# Antibody Fv mutations against a Ner winged helix-turn-helix protein

The target is a Ner winged helix-turn-helix DNA-binding domain-containing protein from Methylobrevis pamukkalensis, possibly a single domain of it.

Target sequence: MVDMQTKTLTPQIPEKPAERRAWIKFQLELRGTTFTGLAAELGVTLQAVSNTAFGRPNNRVEARLAQEIGVPQAALFSEHFDSNGQRIRALSARRRHVTPSTPTHNVEFPEAC

Starting Fv, numbered sequentially along each chain: VH: EVQLVESGGGLVQPKGSLKLSCAASGFTLSNFGMNWVRQAPGKGLEWVARIWNKLFNYVTYYADSVKDRFTISRDDSQSMLYLQMNNLKTEDTAMYYCVRYGSGYWGQGTSVTVSS VL: DIQMTQSPASLSASVGETVTITCRASGNINDKLAWFQQKQGKSPQLLVYNADILQDGVPSRFSGSGSGTQYSLKINSLQPEDFGSYYCQHQDDQSSTFGGGTKLEIK

Here is the predicted structure of the unmutated complex.
Amino acid sequence: MVDMQTKTLTPQIPEKPAERRAWIKFQLELRGTTFTGLAAELGVTLQAVSNTAFGRPNNRVEARLAQEIGVPQAALFSEHFDSNGQRIRALSARRRHVTPSTPTHNVEFPEAC
Amino acid sequence: EVQLVESGGGLVQPKGSLKLSCAASGFTLSNFGMNWVRQAPGKGLEWVARIWNKLFNYVTYYADSVKDRFTISRDDSQSMLYLQMNNLKTEDTAMYYCVRYGSGYWGQGTSVTVSS
Amino acid sequence: DIQMTQSPASLSASVGETVTITCRASGNINDKLAWFQQKQGKSPQLLVYNADILQDGVPSRFSGSGSGTQYSLKINSLQPEDFGSYYCQHQDDQSSTFGGGTKLEIK
């Protein structure tokens, strides 16, 4: 029985960074492309694409990865967006400055641009 | 090469039913969400419905104008997308396009005319 | 639902000119905006997605810009093949909305 009916379920994209990057690589391979190919088309380094797939914020690379795989960008990189679909401002600058030991802060990566 | 070919359009009376088909080739349909988009004669584009793929458990969404009358479905094993249209109205008269999510690939369209 | 207001509805221009078409969203759409070209009697073709990313194979004379609620498509050095209709589209996970369209005609 093929499930063709409407459903309200969560997406089945790996959430852990390393697993998600591996999953993204696999999805690109199924579609005949690679991180190297996308890097060339976007005019960025291979490392920029690989780091973005791992979770480093980069709006343009994220959008291209999402477009190629055929999923919403906010579903692929949900940690970069809030519940309203708004992009979360990055906090990685705090991580590069020796950060105070403040409990309960959300940790965010800077937008790579 | 990616191709999307719609079929099943025609002339139908108001309150009638029609089922559109879209045959996909050149890509693996199961990797993508799919849409129907329509264009009334001389008018702009209007999104009609979306069905997500297995990754999103085949969740469907509809424009308010067609909700409860139209049903989008897919058969990934046959690489087919469908639109079942019930209780048709004259305002449903349009060219209907099959569109892969991401909006980069469109079929040529199939014409539906709802006329009394 | 987000409404898309596209302007102008009609635009006349000559080959070699530069034109700009705009879309305004009724709320912040976070760069989730695409631009399409539709030539007479043909299916729409994607030009730009995510506000400013050019689709593969689209000439570089096309460019998208904007953020928040205001977006633009710019066509530099118009060519004869650029005349037709243009649409913006907002799309999220659950729905999609097109602008009303812009008909670009030869002056």
């Amino acid at each position: 029985m093929v499930d063709m009916q409407t459903k309200t379920l969560t997406p089945q994209i790996p959430e852990k960074p390393a697993e998600r990057r591996a999953w993204i690589k696999f999805q690109l391979e199924l579609r005949g492309t690679t991180f190297t190919g996308l890097a060339a088309e976007l005019g960025v380094t291979l490392q920029a694409v690989s780091n973005t797939a791992f979770g480093r914020p980069n709006n343009r690379v994220e959008a291209r990865l999402a477009q190629e795989i055929g999923v919403p960008q906010a579903a692929l990189f949900s940690e970069h967006f809030d519940s309203n679909g708004q992009r979360i401002r990055a906090l990685s600058a705090r991580r590069r400055h020796v950060t105070p030991s403040t409990p309960t802060h959300n940790v965010e990566f800077p937008e790579a641009c | 090469e990616v191709q999307l070919v719609e079929s099943g359009g025609g002339l139908v009376q108001p309150k009638g039913s029609l089922k559109l088909s879209c045959a996909a080739s050149g890509f693996t349909l199961s990797n993508f969400g799919m849409n129907w988009v329509r264009q009334a004669p001389g008018k702009g584009l209007e999104w009609v419905a979306r069905i997500w793929n297995k990754l999103f458990n085949y969740v469907t969404y509809y424009a308010d104008s067609v909700k409860d009358r139209f049903t989008i479905s897919r058969d990934d094993s046959q690489s087919m997308l469908y639109l079942q249209m019930n209780n048709l109205k004259t305002e449903d008269t349009a060219m209907y396009y099959c569109v892969r999510y991401g909006s980069g690939y469109w079929g040529q369209g199939t014409s539906v005319t709802v006329s009394s | 639902d987000i409404q898309m207001t596209q302007s102008p509805a009609s635009l006349s221009a000559s080959v070699g000119e530069t034109v700009t078409i705009t879309c305004r969203a009724s709320g912040n759409i976070n760069d989730k905006l695409a631009w399409f070209q539709q030539k007479q009697g043909k299916s729409p073709q994607l030009l730009v997605y995510n506000a400013d990313i050019l689709q593969d194979g689209v000439p570089s004379r096309f460019s998208g810009s904007g953020s928040g609620t205001q977006y633009s498509l710019k066509i530099n050095s118009l060519q004869p093949e650029d005349f037709g209709s243009y649409y913006c589209q907002h799309q999220d996970d659950q729905s999609s909305t097109f602008g009303g369209g812009t008909k670009l005609e030869i002056k």

Nothing is measured in a lab: the structures are computed, and each effect is judged from a prediction model's assessment of the interface.

## Round 1: light N28K + N50W

With light N28K + N50W, predicted binding is much weaker. Light N28 grazes target Q86, and N50, in CDR-L2, rests against helical target A63. The variant cannot be placed reliably; tryptophan may crowd that helix. The parent sequence stays.

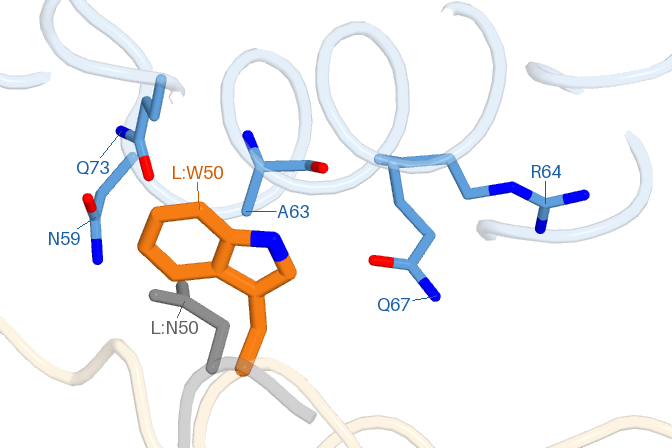
Light N50W overlaid on the parent pose near target A63, R64 and Q67, with the old side chain gray, the new orange and target residues blue. The close-ups each come from a single predicted structure, whose polar contacts are dashed; the text counts only contacts that most of the models share.

## Round 2: heavy N57G + Y58R

Heavy N57G + Y58R sends computed binding far down and is dropped. In CDR-H2, N57 only brushes target T10 and Q12, and Y58 has no stable contact. These sparse contacts do not explain why the variant's pose becomes uncertain.

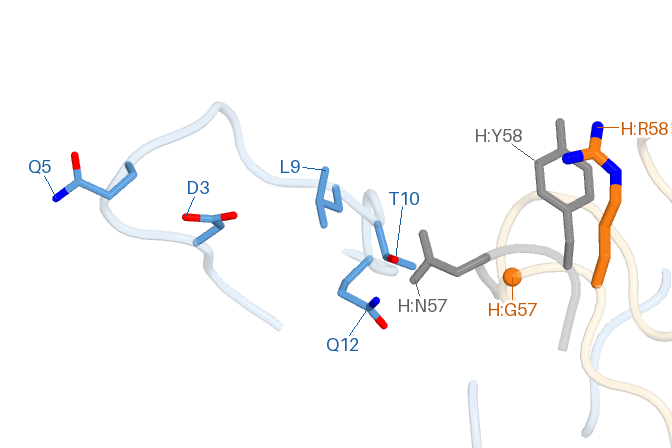
Heavy N57G + Y58R near target L9, T10 and Q12.

## Round 3: heavy Y101W + light N30E

Heavy Y101W + light N30E is predicted to be neutral, so the parent sequence stands. In CDR-H3, tryptophan covers target G70, V71 and P72 as tyrosine does. Light E30 leans on target Q86, which N30 only skims. However, the pose shifts and light D52 loses its salt bridge to target R60, perhaps cancelling any gain.

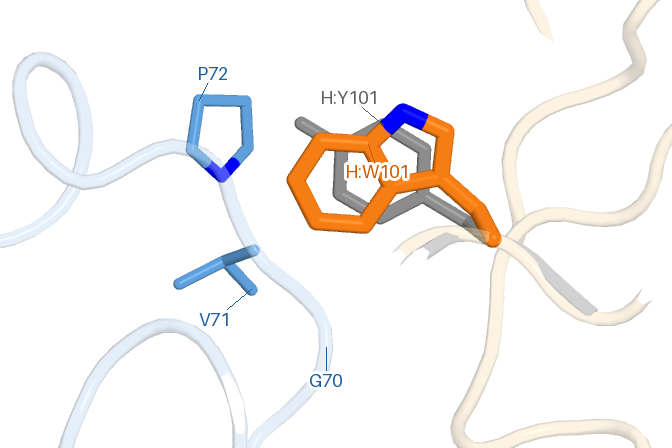
Heavy Y101W by target G70, V71 and P72, with the old binder overlaid on the new pose.

## Round 4: heavy Y101H + G102V

Heavy Y101H + G102V is far less likely to bind, by the model, and is discarded without a dependable pose. Histidine offers less nonpolar surface to the target G70–P72 loop. Branched valine may disturb the backbone hydrogen bond from heavy G102 to target Q67.

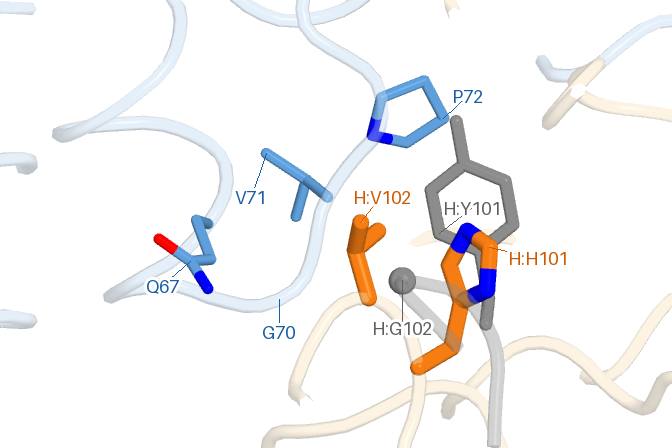
Heavy Y101H + G102V beside target Q67, G70, V71 and P72.

## Round 5: heavy V59W + Y101W

Under heavy V59W + Y101W, the modelled interaction gets weaker; neither is kept. Heavy V59, in CDR-H2, touches target K7, but the variant's placement is unclear. W101 is accommodated in round 3, so suspicion falls on the bulk of W59.

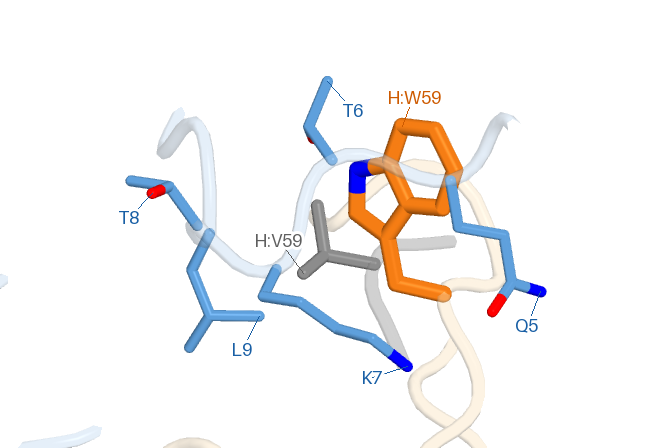
Heavy V59W near target K7, T8 and L9.

## Round 6: heavy F56Y + Y101F

Heavy F56Y + Y101F is predicted to be strongly deleterious and is set aside, its pose unresolved. Heavy F56 nestles among target P11, V71, P72 and A75, nonpolar surroundings that may not suit an added hydroxyl. Removing the hydroxyl of heavy Y101 could also contribute.

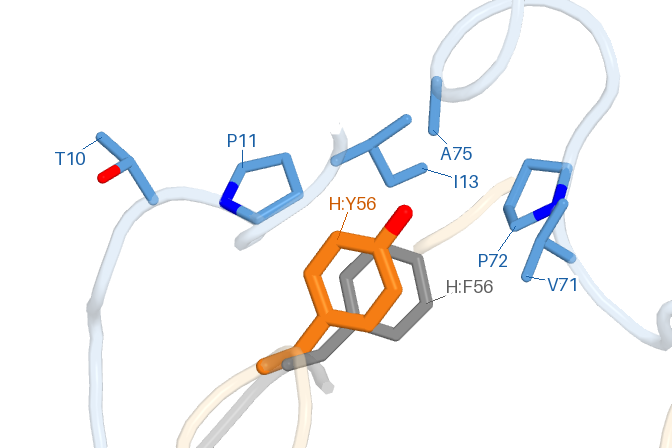
Heavy F56Y overlaid on the parent pose among target P11, V71, P72 and A75.

## Round 7: heavy N31D + G102Y

For heavy N31D + G102Y, computed binding falls sharply, and the parent sequence remains. Heavy N31, in CDR-H1, contacts target R31 and makes a backbone hydrogen bond to it. Aspartate could complement that arginine, but no reliable pose emerges, possibly because tyrosine overfills the glycine's place beside target Q67.

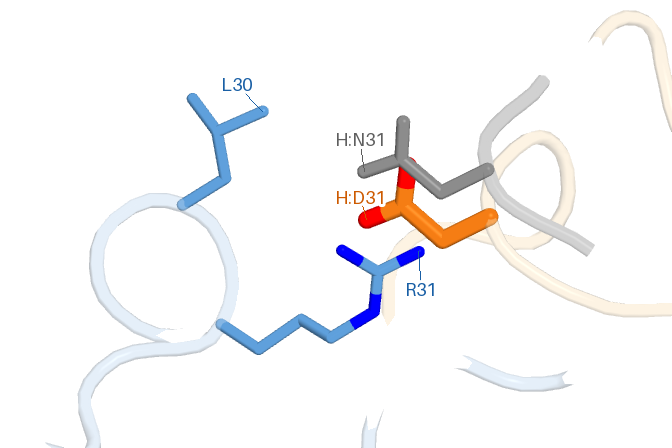
Heavy N31D beside target L30 and R31.

## Round 8: heavy V59I + light D93L

Heavy V59I + light D93L makes predicted binding much weaker and is not retained. Heavy V59 meets target K7, and light D93, in CDR-L3, meets target P72. Both replacements add hydrophobic surface, yet the model cannot settle on a pose. The contacts leave this unexplained.

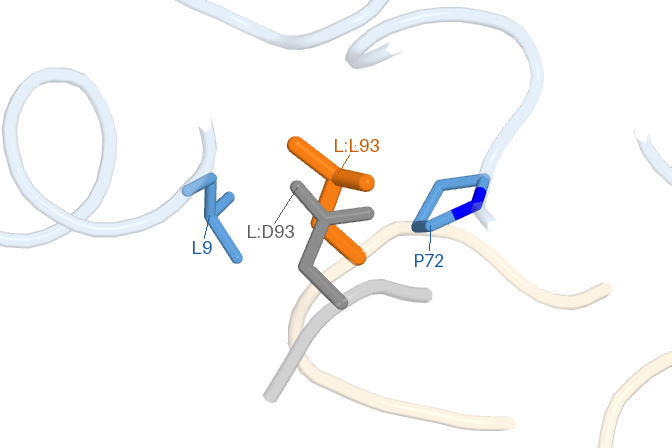
Light D93L near target L9 and P72.

## Round 9: heavy F32Y + V59Q

With heavy F32Y + V59Q, the modelled interaction gets stronger, giving a new parent sequence. Heavy Y32 keeps the contact with target G70 and adds a hydrogen bond to target R31, plausibly through its hydroxyl. Heavy Q59 reaches target L9 instead of K7. Heavy Y61 also meets L9, and light Q94 hydrogen-bonds to the target K7 backbone. Either mutation could drive the gain.

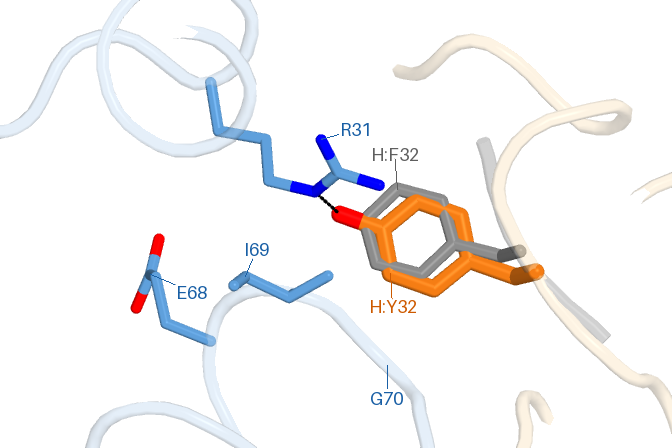
Heavy F32Y near target R31 and G70.

## Round 10: heavy L55F + light Y49H

Heavy L55F + light Y49H is much less likely to bind, by the model, and is abandoned with no trustworthy pose. Heavy L55 fits against target Q12, I13 and W23, where a ring may be too large. Light framework Y49 lies along target R64 and Q67, hydrogen-bonding to R64; histidine may cover them poorly.

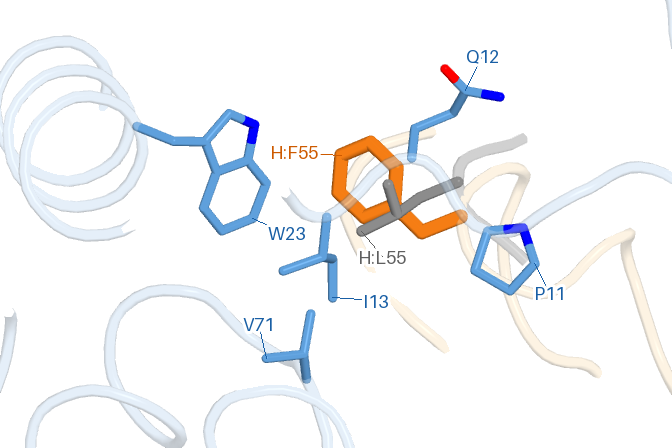
Heavy L55F among target Q12, I13 and W23.

## Round 11: heavy W52L + light N28L

After heavy W52L + light N28L, computed binding drops steeply, so neither carries forward. The variant's geometry is uncertain. Leucine removes the heavy W52 ring from target L9 and P72, and cannot supply the side-chain hydrogen bonding that light N28 now offers target Q86.

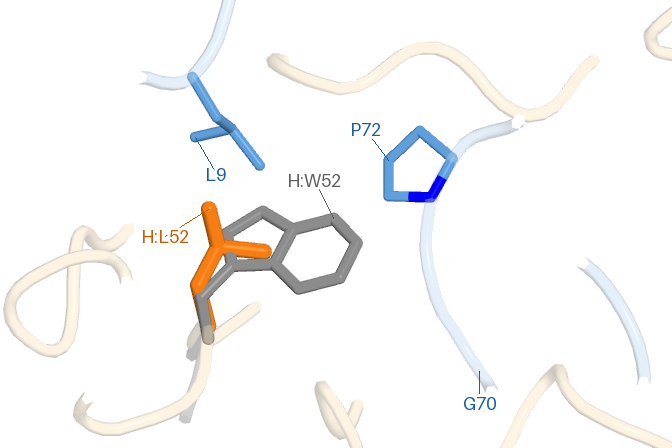
Heavy W52L overlaid on the parent pose by target L9 and P72.

## Round 12: heavy N31M + W52Y

Heavy N31M + W52Y is predicted to be beneficial and becomes the parent sequence. Heavy M31 preserves the contact and backbone hydrogen bond with target R31 while extending to L30, a natural partner for a long nonpolar chain. Heavy Y52 still covers target L9 and P72, suggesting a smaller aromatic suffices. Their separate effects are unknown.

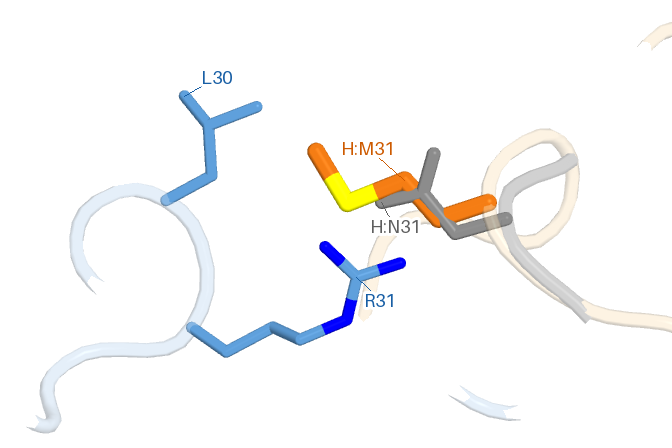
Heavy N31M against target L30 and R31.

## Round 13: heavy Y32F + light Q94E

Heavy Y32F + light Q94E greatly weakens the modelled interaction and is dropped. Phenylalanine lacks the hydroxyl for bonding to target R31, and glutamate adds charge where light Q94 skims target K7 and T8. The pose becomes unreliable, which F32 alone may not explain, since the starting design has it.

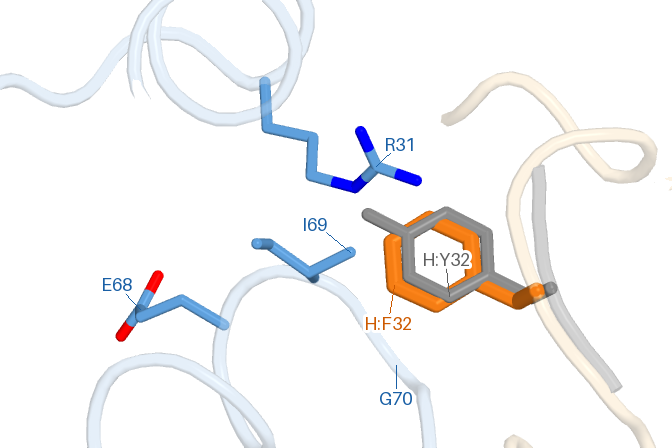
Heavy Y32F near target R31 and G70.

## Round 14: light Y49F + D93E

With light Y49F + D93E, predicted binding is stronger, and both join the parent sequence. Light F49 still lies on target R64 and Q67, and the longer E93 still touches target L9 and P72. Light D56 is no longer close to target E41, so reduced charge repulsion may contribute.

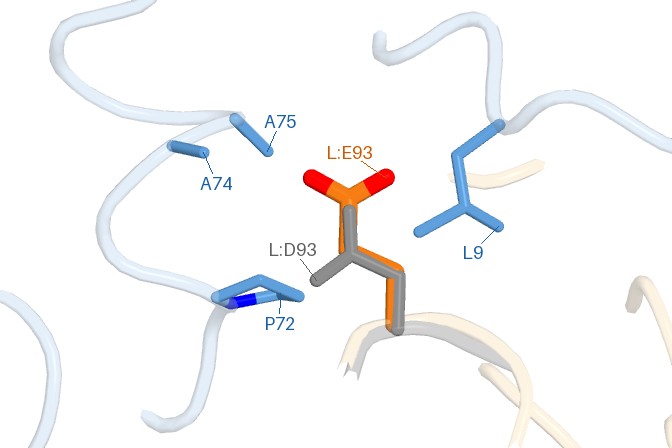
Light D93E beside target L9, P72, A74 and A75.

## Round 15: heavy M31L + light E93D

Heavy M31L + light E93D lowers computed binding and is not adopted. Both residues keep their target partners, but heavy Y32 loses its hydrogen bond to target R31 and its contact with G70. Branched leucine may unsettle this neighbour, though the shorter light D93 could share responsibility.

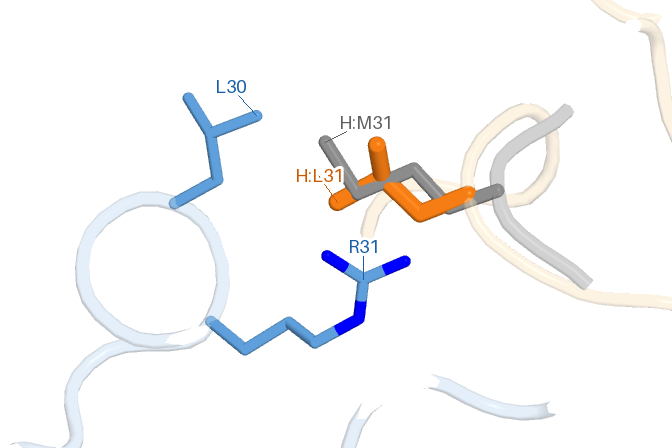
Heavy M31L against target L30 and R31.

## Round 16: heavy G104S + light I53L

Heavy G104S + light I53L is more likely to bind, by the model, and is carried forward. Light L53, in CDR-L2, contacts target R64 as well as R60, perhaps fitting the arginines' aliphatic stems better. Light N28 regains a hydrogen bond to target Q86. Heavy 104 has no stable target contact before or after, so any contribution is probably indirect.

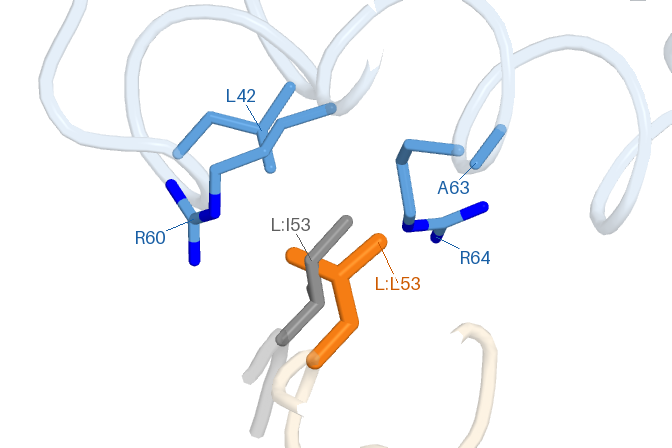
Light I53L beside target R60 and R64.

## Round 17: heavy G102P + light F49Y

For heavy G102P + light F49Y, predicted binding is weaker, leaving the parent sequence unchanged. Light Y49 keeps the contacts with target R64 and Q67. Heavy P102 touches Q67 but loses glycine's backbone hydrogen bond. Proline lacks an amide hydrogen and stiffens the loop, a plausible but unisolated cause.

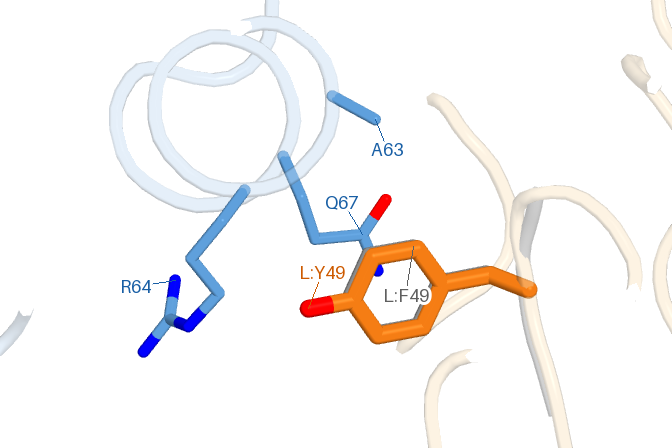
Light F49Y near target R64 and Q67.

## Round 18: light N30F + F49V

Light N30F + F49V is predicted to be highly deleterious and is discarded. Light F30 touches target Q86 but forfeits asparagine's hydrogen bonds to Q86 and the G85 backbone. Small V49 leaves target R64 and scarcely reaches Q67. Light Q55 gains a hydrogen bond to Q67, apparently too little to offset those lost from heavy G102, light N28 and light D31 to target Q67, Q86 and N59, respectively.

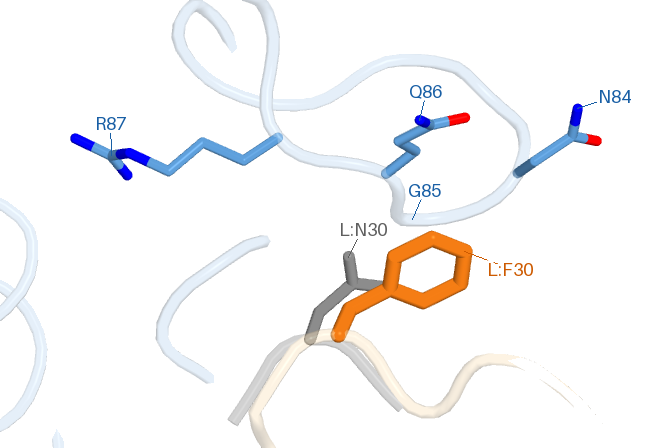
Light N30F near target G85 and Q86.

## The resulting design and what the target wants

The best design comes from round 16, with a confidently modelled interface and much stronger predicted binding than the start. It carries heavy N31M + F32Y + W52Y + V59Q + G104S and light Y49F + I53L + D93E.

Final sequence: VH: EVQLVESGGGLVQPKGSLKLSCAASGFTLSMYGMNWVRQAPGKGLEWVARIYNKLFNYQTYYADSVKDRFTISRDDSQSMLYLQMNNLKTEDTAMYYCVRYGSSYWGQGTSVTVSS VL: DIQMTQSPASLSASVGETVTITCRASGNINDKLAWFQQKQGKSPQLLVFNADLLQDGVPSRFSGSGSGTQYSLKINSLQPEDFGSYYCQHQDEQSSTFGGGTKLEIK

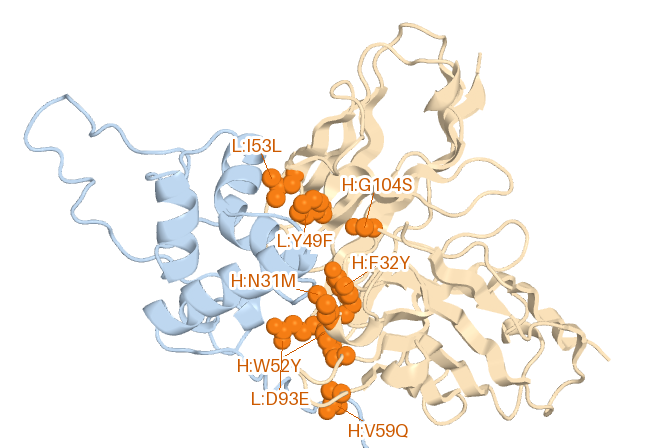
The final complex, with the target pale blue, the binder pale orange and side chains that differ from the start as orange spheres.

Because mutations come in pairs, single-position preferences are inferences. The predictions favor aromatics around target G70–P72: heavy Y52, F56 and Y101, with heavy L55 against target I13 and W23. Target L30 and R31 suit flexible heavy M31 and hydrogen-bonding Y32, while target L9 takes the long polar chains of heavy Q59 and light E93.

Along the target R60–Q67 helix, they favor aromatic light F49, aliphatic L53, acidic D52 and compact N50, with heavy G102 bonding through its backbone. Target Q86 suits the amides of light N28 and N30.

The predictions argue against replacing heavy G102, adding bulk at heavy 55 or light 50, placing larger hydrophobic residues at heavy 59, shrinking the rings at heavy 52 or light 49, and trading the CDR-L1 amides for nonpolar side chains.